Student: Which surface of ribosome-binding factor A, from an unclassified Candidatus Dependentiae bacterium, does this 65-residue minibinder cover? Here are the two chains.
Target: MRSTVQDIKRRQKESLLYREISKLFLEVALDNPGFQSLFINKVVLSPDKGLCTVYFYSPKGIDFFKTQLEALKLFKPSLRKALSQTINSRRVPQIVFAFDSQLEKQEHIEQLLDQIKQEND
Starting binder: QEELEKAIEFLKKIESNFIELFEEIEHHHHHHHHHHHISEREFELLKRQFNIIVNHILEKIKKLQ

Folding the sequences together gives this model.
């Protein structure tokens, strides 16, 4: 489907959420040493705007990210409260934290595709 | 080659994201004059984070070349 006005507005809201969430996270990271190795790389908003996925990256990898998940979940309530003050409170999305494996996944997928190609030869 | 281009694009995205955050913090810093201490610590953390992640991605790029 072509880009629509709804897609453009969703991307603009993703940019706003990225900036606000990143500022709040940076403030909390000052008091949480484990968060200081986590970087928010992108924010993705679901088409119905009900779910906001915050993608982290870390040089320490996904296993380190997993050790921080419980602490990140404790951050959620204060994050949602602060977002309600910046964004219409009736439309604060659910927040999910995920790891951005883009470099690892894409490399792995390409290796699998190369193996399939060689097997067909 | 495609992996190299994707790693370079990932680095550019990270740099753009950090530049945006640096500018955003500077603007809100002006809004809260008495919060200068907290904003300075945030700025220093962001600088450190930038150096760490950029160096990490640059090392990945060097290994792909």
């Amino acid at each position: 489907m072509r880009s629509t006005v709804q897609d453009i507005k969703r991307r603009q809201k993703e940019s706003l959420l990225y900036r606000e969430i990143s500022k709040l996270f940076l403030e909390v990271a000052l008091d949480n040493p484990g968060f200081q190795s986590l970087f928010i790389n992108k924010v993705v908003l679901s088409p119905d705007k009900g779910l906001c996925t915050v993608y982290f990256y870390s040089p320490k990898g996904i296993d380190f990210f997993k050790t921080q998940l419980e602490a990140l979940k404790l951050f959620k309530p204060s994050l949602r409260k602060a977002l309600s003050q910046t964004i219409n409170s009736r439309r604060v999305p659910q927040i999910v934290f995920a790891f951005d494996s883009q470099l690892e996944k894409q490399e792995h997928i390409e290796q699998l595709l190369d193996q399939i190609k060689q097997e067909n030869d | 080659q495609e992996e190299l281009e994707k790693a370079i694009e990932f680095l550019k995205k990270i740099e753009s994201n950090f530049i945006e955050l640096f500018e955003e913090i500077e603007h809100h810093h002006h809004h809260h004059h008495h919060h200068h201490h907290i904003s300075e610590r945030e700025f220093e953390l962001l600088k450190r984070q930038f150096n760490i992640i950029v160096n990490h991605i640059l090392e990945k790029i060097k290994k792909l070349q």

Tutor: Two binder helices lie across a mixed surface. One target helix offers Tyr18, Arg19, Ser22 and Lys23, then the greasier Leu26, Ala29 and Leu30. Beside it run Gln36, Leu38, Phe39 and Asn41, with Tyr57 and Pro59 close by. A loop from Asp100 to Lys105 forms the far edge. Nothing here is measured in a lab: the structures are modelled, and each effect is called from a structure prediction model's own confidence in the interface.

Student: The first candidate is Q49H/H56I, both on the second binder helix. Gln49 hydrogen-bonds to the backbone of the target's Gln36 and packs on Phe39; His56 hydrogen-bonds to Tyr57 and packs on it and Pro59. What happens?

Tutor: The pair is predicted to be severely damaging, so the start remains the current lead. The model finds no trustworthy pose, so new contacts can't be read. Isoleucine cannot hydrogen-bond to Tyr57 through its side chain, which may contribute, but the two swaps can't be separated.

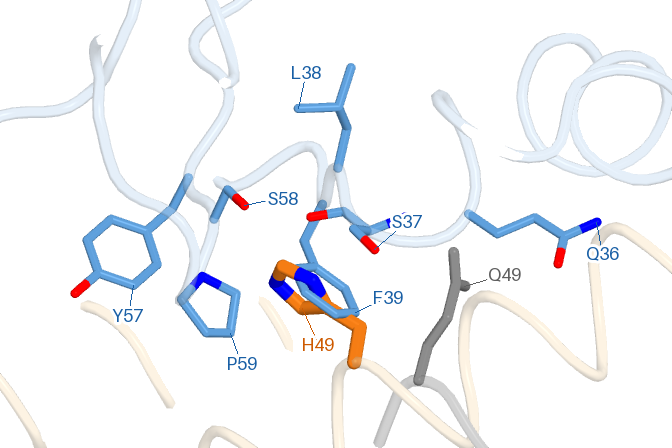
Q49H laid onto the earlier design's pose, near target residues Gln36, Leu38, Phe39 and Tyr57; the old side chain is gray, the new one orange and the target's residues blue. These views use one predicted model apiece and draw its polar contacts as dashes; the discussion ignores those that don't recur across predictions.

Student: Next is E24S, alone, on the first helix. Glu24 forms a salt bridge with the target's Lys23, but also sits near the target's Glu20, a like charge. Does serine help or hurt?

Tutor: It is predicted to bind better, and E24S is carried forward. Ser24 hydrogen-bonds to Lys23 and packs on Arg19, while binder Leu21 now reaches Arg19 and Lys23 too. Relief from the repulsion with Glu20 probably outweighs the lost salt bridge.

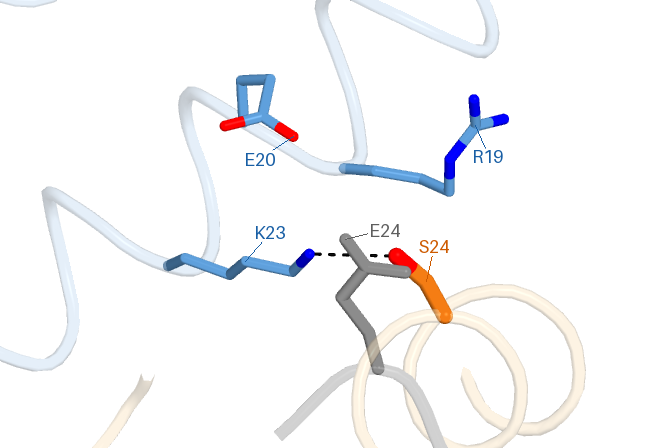
E24S beside the target's Arg19, Glu20 and Lys23.

Student: Then I25Q/L45E. Ile25 only grazes the target's Lys23, whereas Leu45 is packed among Leu26, Ala29, Leu30 and Gln36.

Tutor: A large predicted loss; the current lead stands. The model can't place this candidate reliably. A charged glutamate is a poor match for that mostly greasy pocket, a likely reason, though I25Q came along with it.

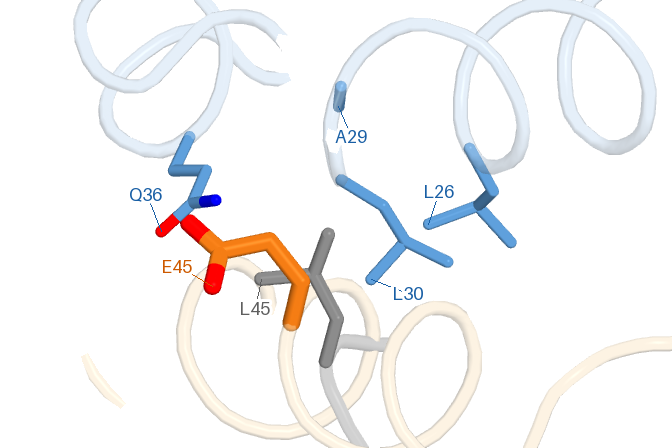
L45E laid onto the earlier design's pose, among the target's Leu26, Ala29, Leu30 and Gln36.

Student: What about L21I/H36E? Leu21 packs on the target's Arg19, Ser22 and Lys23. His36, in the loop between the helices, packs on Lys23 and Leu24.

Tutor: This is computed to be strongly unfavorable, and neither swap is kept. With no dependable pose, the contacts don't explain why. An acid near Lys23 sounds reasonable on charge alone, so the result is a caution against judging by charge only.

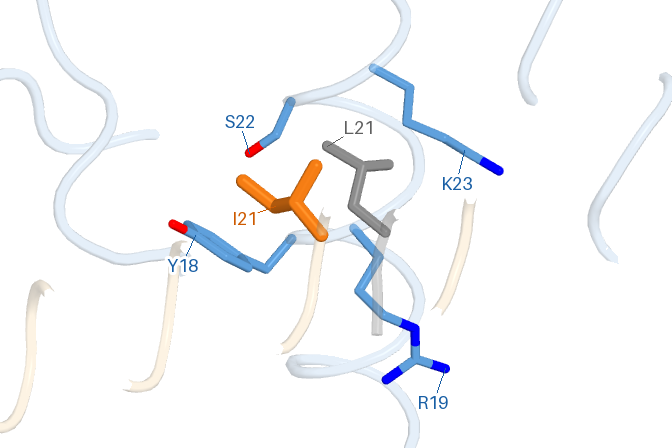
L21I near the target's Tyr18, Arg19, Ser22 and Lys23.

Student: L46V/Q49G trims two side chains on the second helix. Leu46 packs on the target's Leu26; Gln49 hydrogen-bonds to the backbones of Gln36 and Leu38.

Tutor: It is predicted to diminish binding drastically, so the lead is unchanged. Again the model commits to no clear arrangement. Glycine has no side chain with which to make Gln49's hydrogen bonds, a plausible cause, but L46V may share the blame.

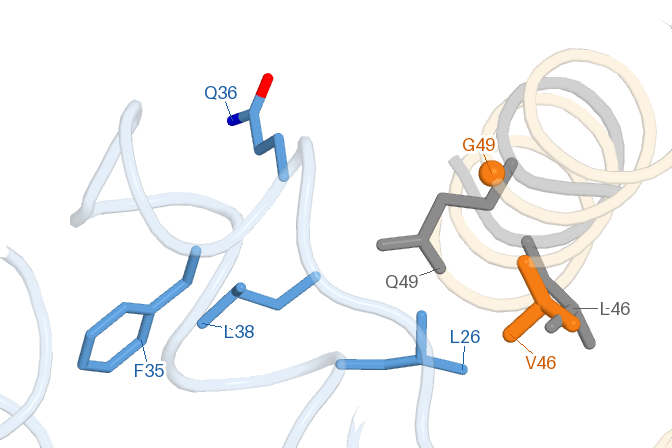
Q49G and L46V laid onto the earlier design's pose, near the target's Leu26, Phe35, Gln36 and Leu38.

Student: K13Q/H28D changes charge at two places on the first helix. Lys13 hydrogen-bonds to the target's Gln102 but lies near Lys42, another positive charge. His28 has no lasting contact with the target.

Tutor: The pair is predicted to be advantageous and becomes the current lead. Asp28 forms a salt bridge with Lys23, while Gln13 only brushes Asn41 and Gln102. Both changes suit the target's positive charges, one by removing a repulsion and one by adding an attraction, though their shares are unknown.

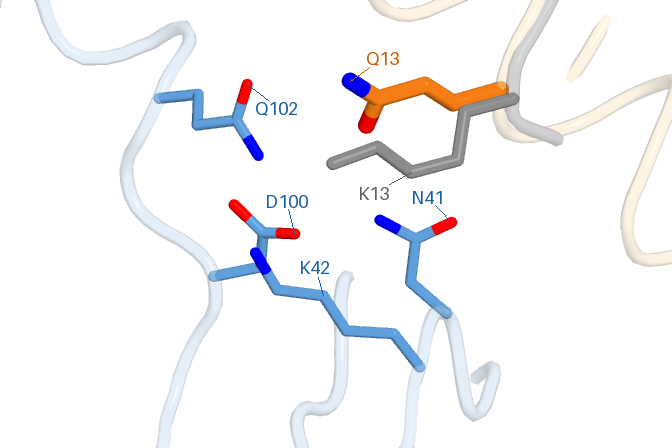
K13Q near the target's Asn41, Lys42, Asp100 and Gln102.

Student: Now E3Q/H56Y. Glu3 makes no steady contact; His56 still hydrogen-bonds to the target's Tyr57 and packs on Tyr57 and Pro59. Tyrosine is aromatic and polar as well, so could it stand in?

Tutor: Apparently not in this pairing: it is predicted to bind far worse, and the lead stays put. The pose is too uncertain to interpret. Tyrosine is larger than histidine, so fit may be the problem, but that is only a guess.

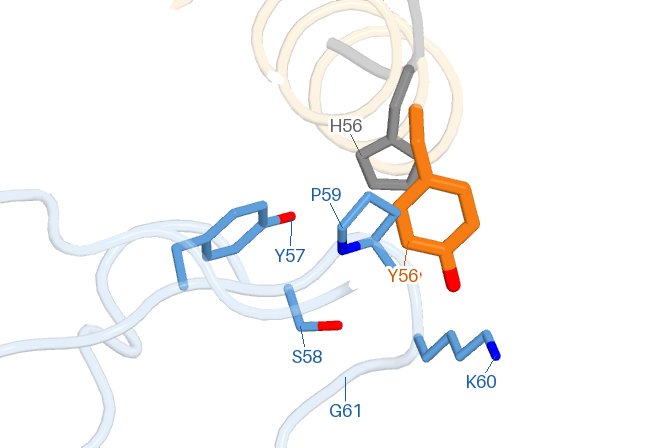
H56Y laid onto the earlier design's pose, near the target's Tyr57, Ser58, Pro59, Lys60 and Gly61.

Student: K6R is a single swap near the start of the first helix, where Lys6 lightly touches the target's Leu103 and Gln106.

Tutor: It is predicted to be tolerated, with essentially no change, and it isn't carried forward. Arg6 packs on Gln106. Keeping the positive charge at this edge probably explains the small effect.

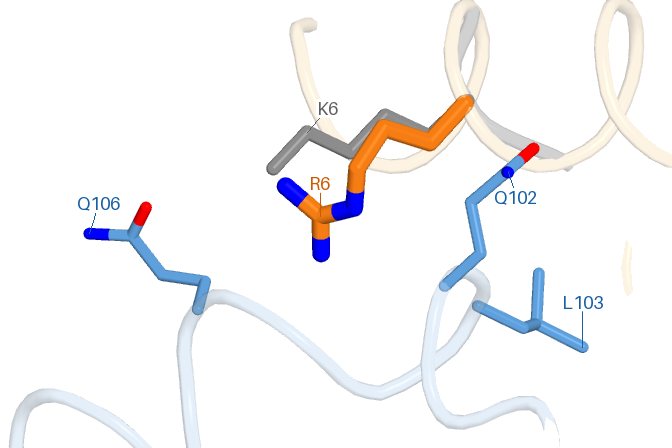
K6R near the target's Gln102, Leu103 and Gln106.

Student: Q49N/K60I returns to position 49. Gln49 holds the backbones of the target's Gln36 and Leu38 and touches Phe39; Lys60 packs on Leu103.

Tutor: The prediction is neutral, so the lead keeps Gln49 and Lys60. Asn49 retains the hydrogen bond to Gln36's backbone but loses Leu38 and Phe39, while Ile60 skims Tyr57 and Leu103. The surviving hydrogen bond may be what keeps this version level.

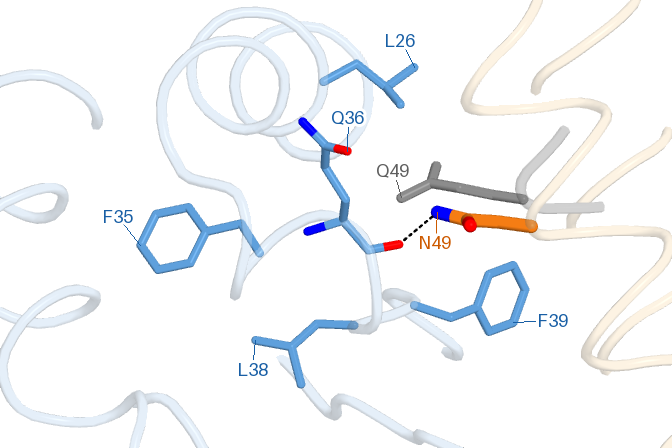
Q49N near the target's Leu26, Phe35, Gln36, Leu38 and Phe39.

Student: I38V/I52D joins a mild loop change to a drastic helix one. Ile38 packs on the target's Lys23, and Ile52 on Phe39. Isn't aspartate risky there?

Tutor: The pair is predicted to boost binding, and both swaps enter the current lead. Val38 keeps Lys23, and Asp52 merely grazes Pro59. Binder residues Ile14, Phe18 and Leu46 now pack on Phe39, which may make up for losing Ile52 there. Which swap brings the gain is unresolved.

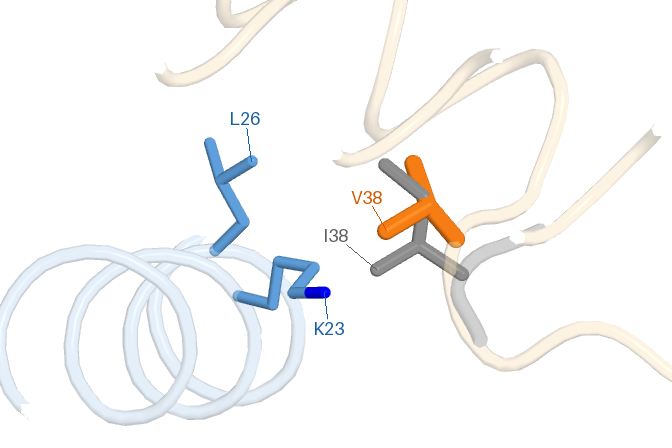
I38V near the target's Lys23 and Leu26.

Student: K6R comes back, now as K6R/V38L. In this lead Lys6 has no steady contact, and Val38 packs on the target's Lys23.

Tutor: A predicted loss, so Lys6 and Val38 stay. Yet Arg6 gains a hydrogen bond to Gln102's backbone, though near the like-charged Lys105, and Leu38 touches both Lys23 and Leu26. Those contacts don't account for the result: more touching isn't always better.

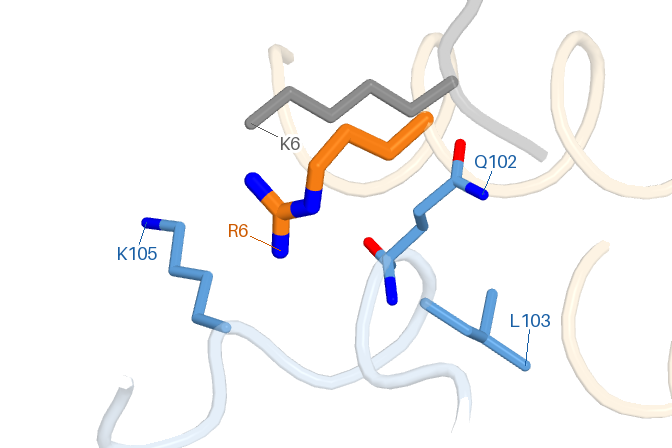
K6R near the target's Gln102, Leu103 and Lys105.

Student: N17F/F18V swaps neighbors on the first helix. Asn17's side chain hydrogen-bonds to the target's Asn41, including its backbone, and packs on Phe39; its own backbone bonds to Tyr18. Phe18 packs on Phe39.

Tutor: This is computed to be highly unfavorable, and the lead is retained. Phe17 keeps the backbone bond and packs on Tyr18, Asn41 and Lys42, but its side chain can't replace the hydrogen bonds to Asn41, a likely cost. Val18 still meets Phe39, with a smaller side chain.

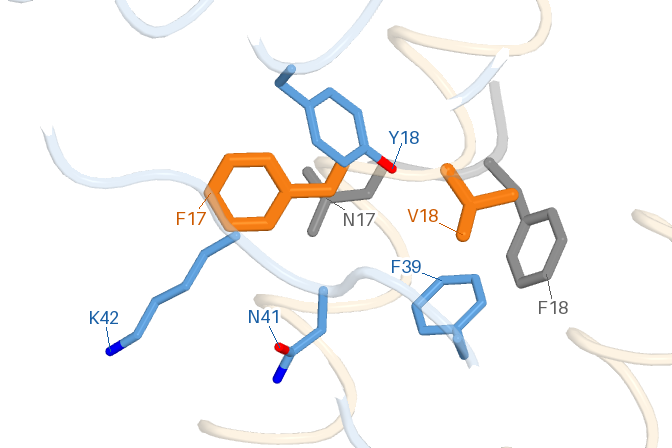
N17F and F18V near the target's Tyr18, Phe39, Asn41 and Lys42.

Student: K6R/I53A pairs that arginine with a shrinking swap. Lys6 is still without a steady partner; Ile53 packs on the target's Phe39, Tyr57 and Pro59.

Tutor: The combination is predicted to bind better and becomes the current lead. Ala53 keeps only Phe39, and Arg6 packs on Lys105. Elsewhere, binder Asn17 and Leu21 now pack on Tyr18, which may offset what Ala53 gives up. K6R alone was neutral in an earlier lead, but that doesn't prove I53A deserves the credit.

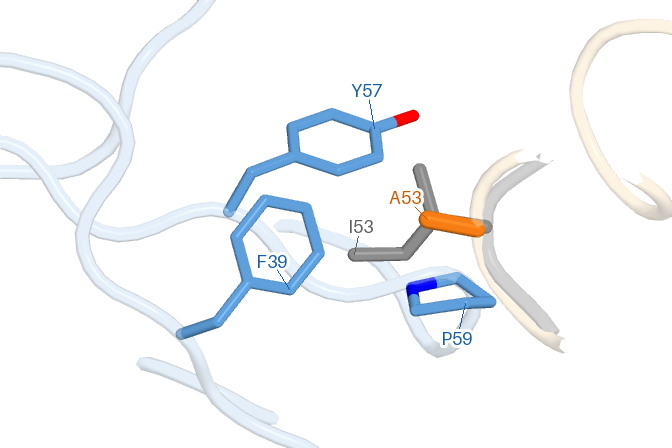
I53A near the target's Phe39, Tyr57 and Pro59.

Student: L21I/S39T tests isoleucine at 21 again. Leu21 packs on the target's Tyr18, Arg19 and Ser22; Ser39 barely meets Leu30.

Tutor: It is predicted to bind worse, and the lead holds. Ile21 touches the same three residues, but Thr39 touches nothing steadily. Asn17's backbone bond to Tyr18 and Val38's contact with Lys23 also vanish. Those losses may outweigh binder Arg41's new salt bridge with Asp31.

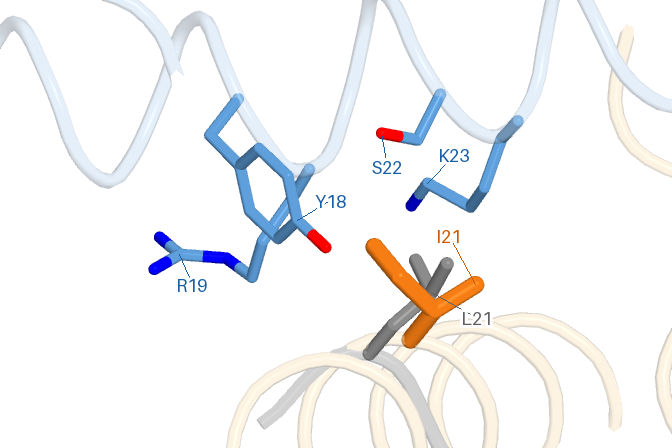
L21I near the target's Tyr18, Arg19, Ser22 and Lys23.

Student: E20I/E42L removes two acids. The binder's Glu20 forms a salt bridge with the target's Arg19, hydrogen-bonds to Ser15 and packs on Tyr18. Glu42 packs on Leu26, Glu27 and Leu30.

Tutor: The pair is predicted to be very damaging, so both acids remain. The whole pose shifts. Ile20 packs only on Lys23, whereas Leu42 keeps all three of its partners. Isoleucine cannot form a salt bridge with Arg19, the likeliest weakness, though E42L isn't cleared.

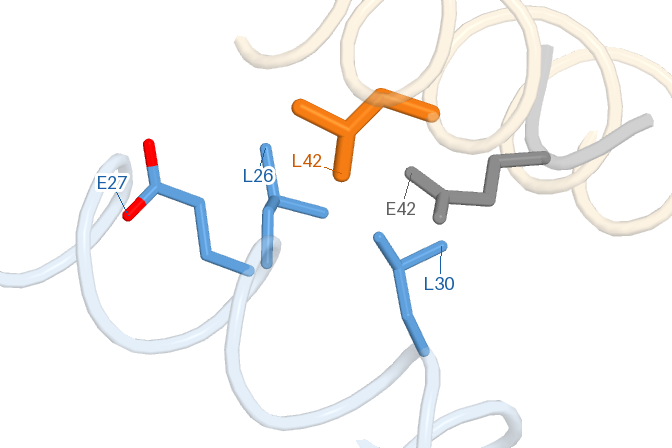
E42L near the target's Leu26, Glu27 and Leu30, with the old binder laid onto the new pose.

Student: H36E/V38L revisits two loop positions. His36 now has no steady contact, while Val38 packs on the target's Lys23.

Tutor: It is predicted to diminish binding, and neither swap is adopted. Glu36 finds no steady partner, and Leu38 lets go of Lys23. That loss may matter here, but Leu38 kept Lys23 in its earlier, also unfavorable, pairing, so contact alone can't be the full story.

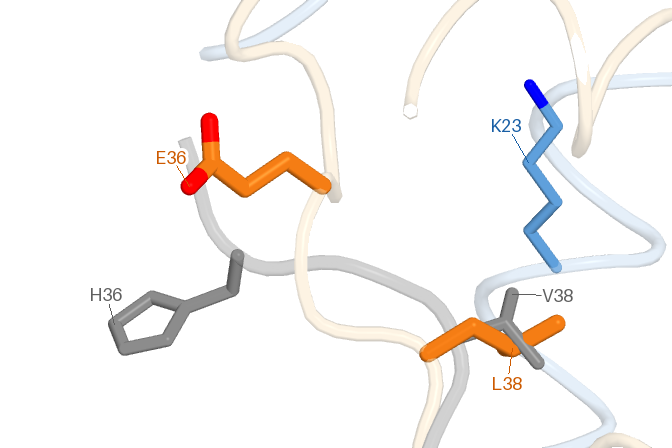
H36E and V38L near the target's Lys23.

Student: So which design finishes as the overall best?

Tutor: The K6R/I53A candidate, which also carries E24S, K13Q, H28D, I38V and I52D. Its predicted gain over the start is large, and its modelled interface is confident, though real binding remains unknown.
Final binder: QEELERAIEFLKQIESNFIELFESIEHDHHHHHHHHHVSEREFELLKRQFNDAVNHILEKIKKLQ

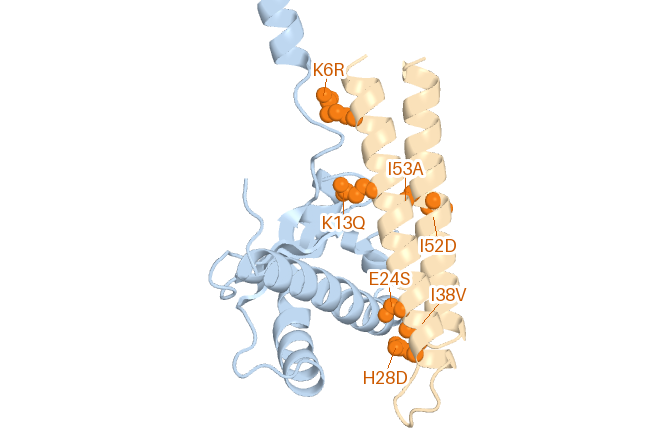
The whole final complex, with the target pale blue, the binder pale orange and the side chains that differ from the start as orange spheres.

Student: What does this target want from a binder?

Tutor: The predictions favor matching each patch. Near Arg19 and Lys23, they favor acids at binder positions 20 and 28, but a small polar serine at 24, where glutamate would crowd the target's Glu20. Leu45 and Leu46 suit the greasy stretch around Leu26 and Leu30; avoid a charge at 45.

Around Phe39, Phe18 and Ile14 supply greasy contact, and a small alanine is acceptable at 53. Asn17 meets Asn41 with hydrogen bonds that phenylalanine can't supply. Gln49 reaches the backbones of Gln36 and Leu38; asparagine looks passable there, while glycine and histidine appear only in failing pairs. His56 serves Tyr57 and Pro59, and neither replacement tried there fares well.

At the far edge, Phe10 packs on Tyr57 and Leu103, neutral Gln13 avoids repelling Lys42, and position 6 accepts lysine or arginine. Be wary of isoleucine at 21 and leucine at 38: each loses twice, though always with a partner swap, so the blame remains provisional.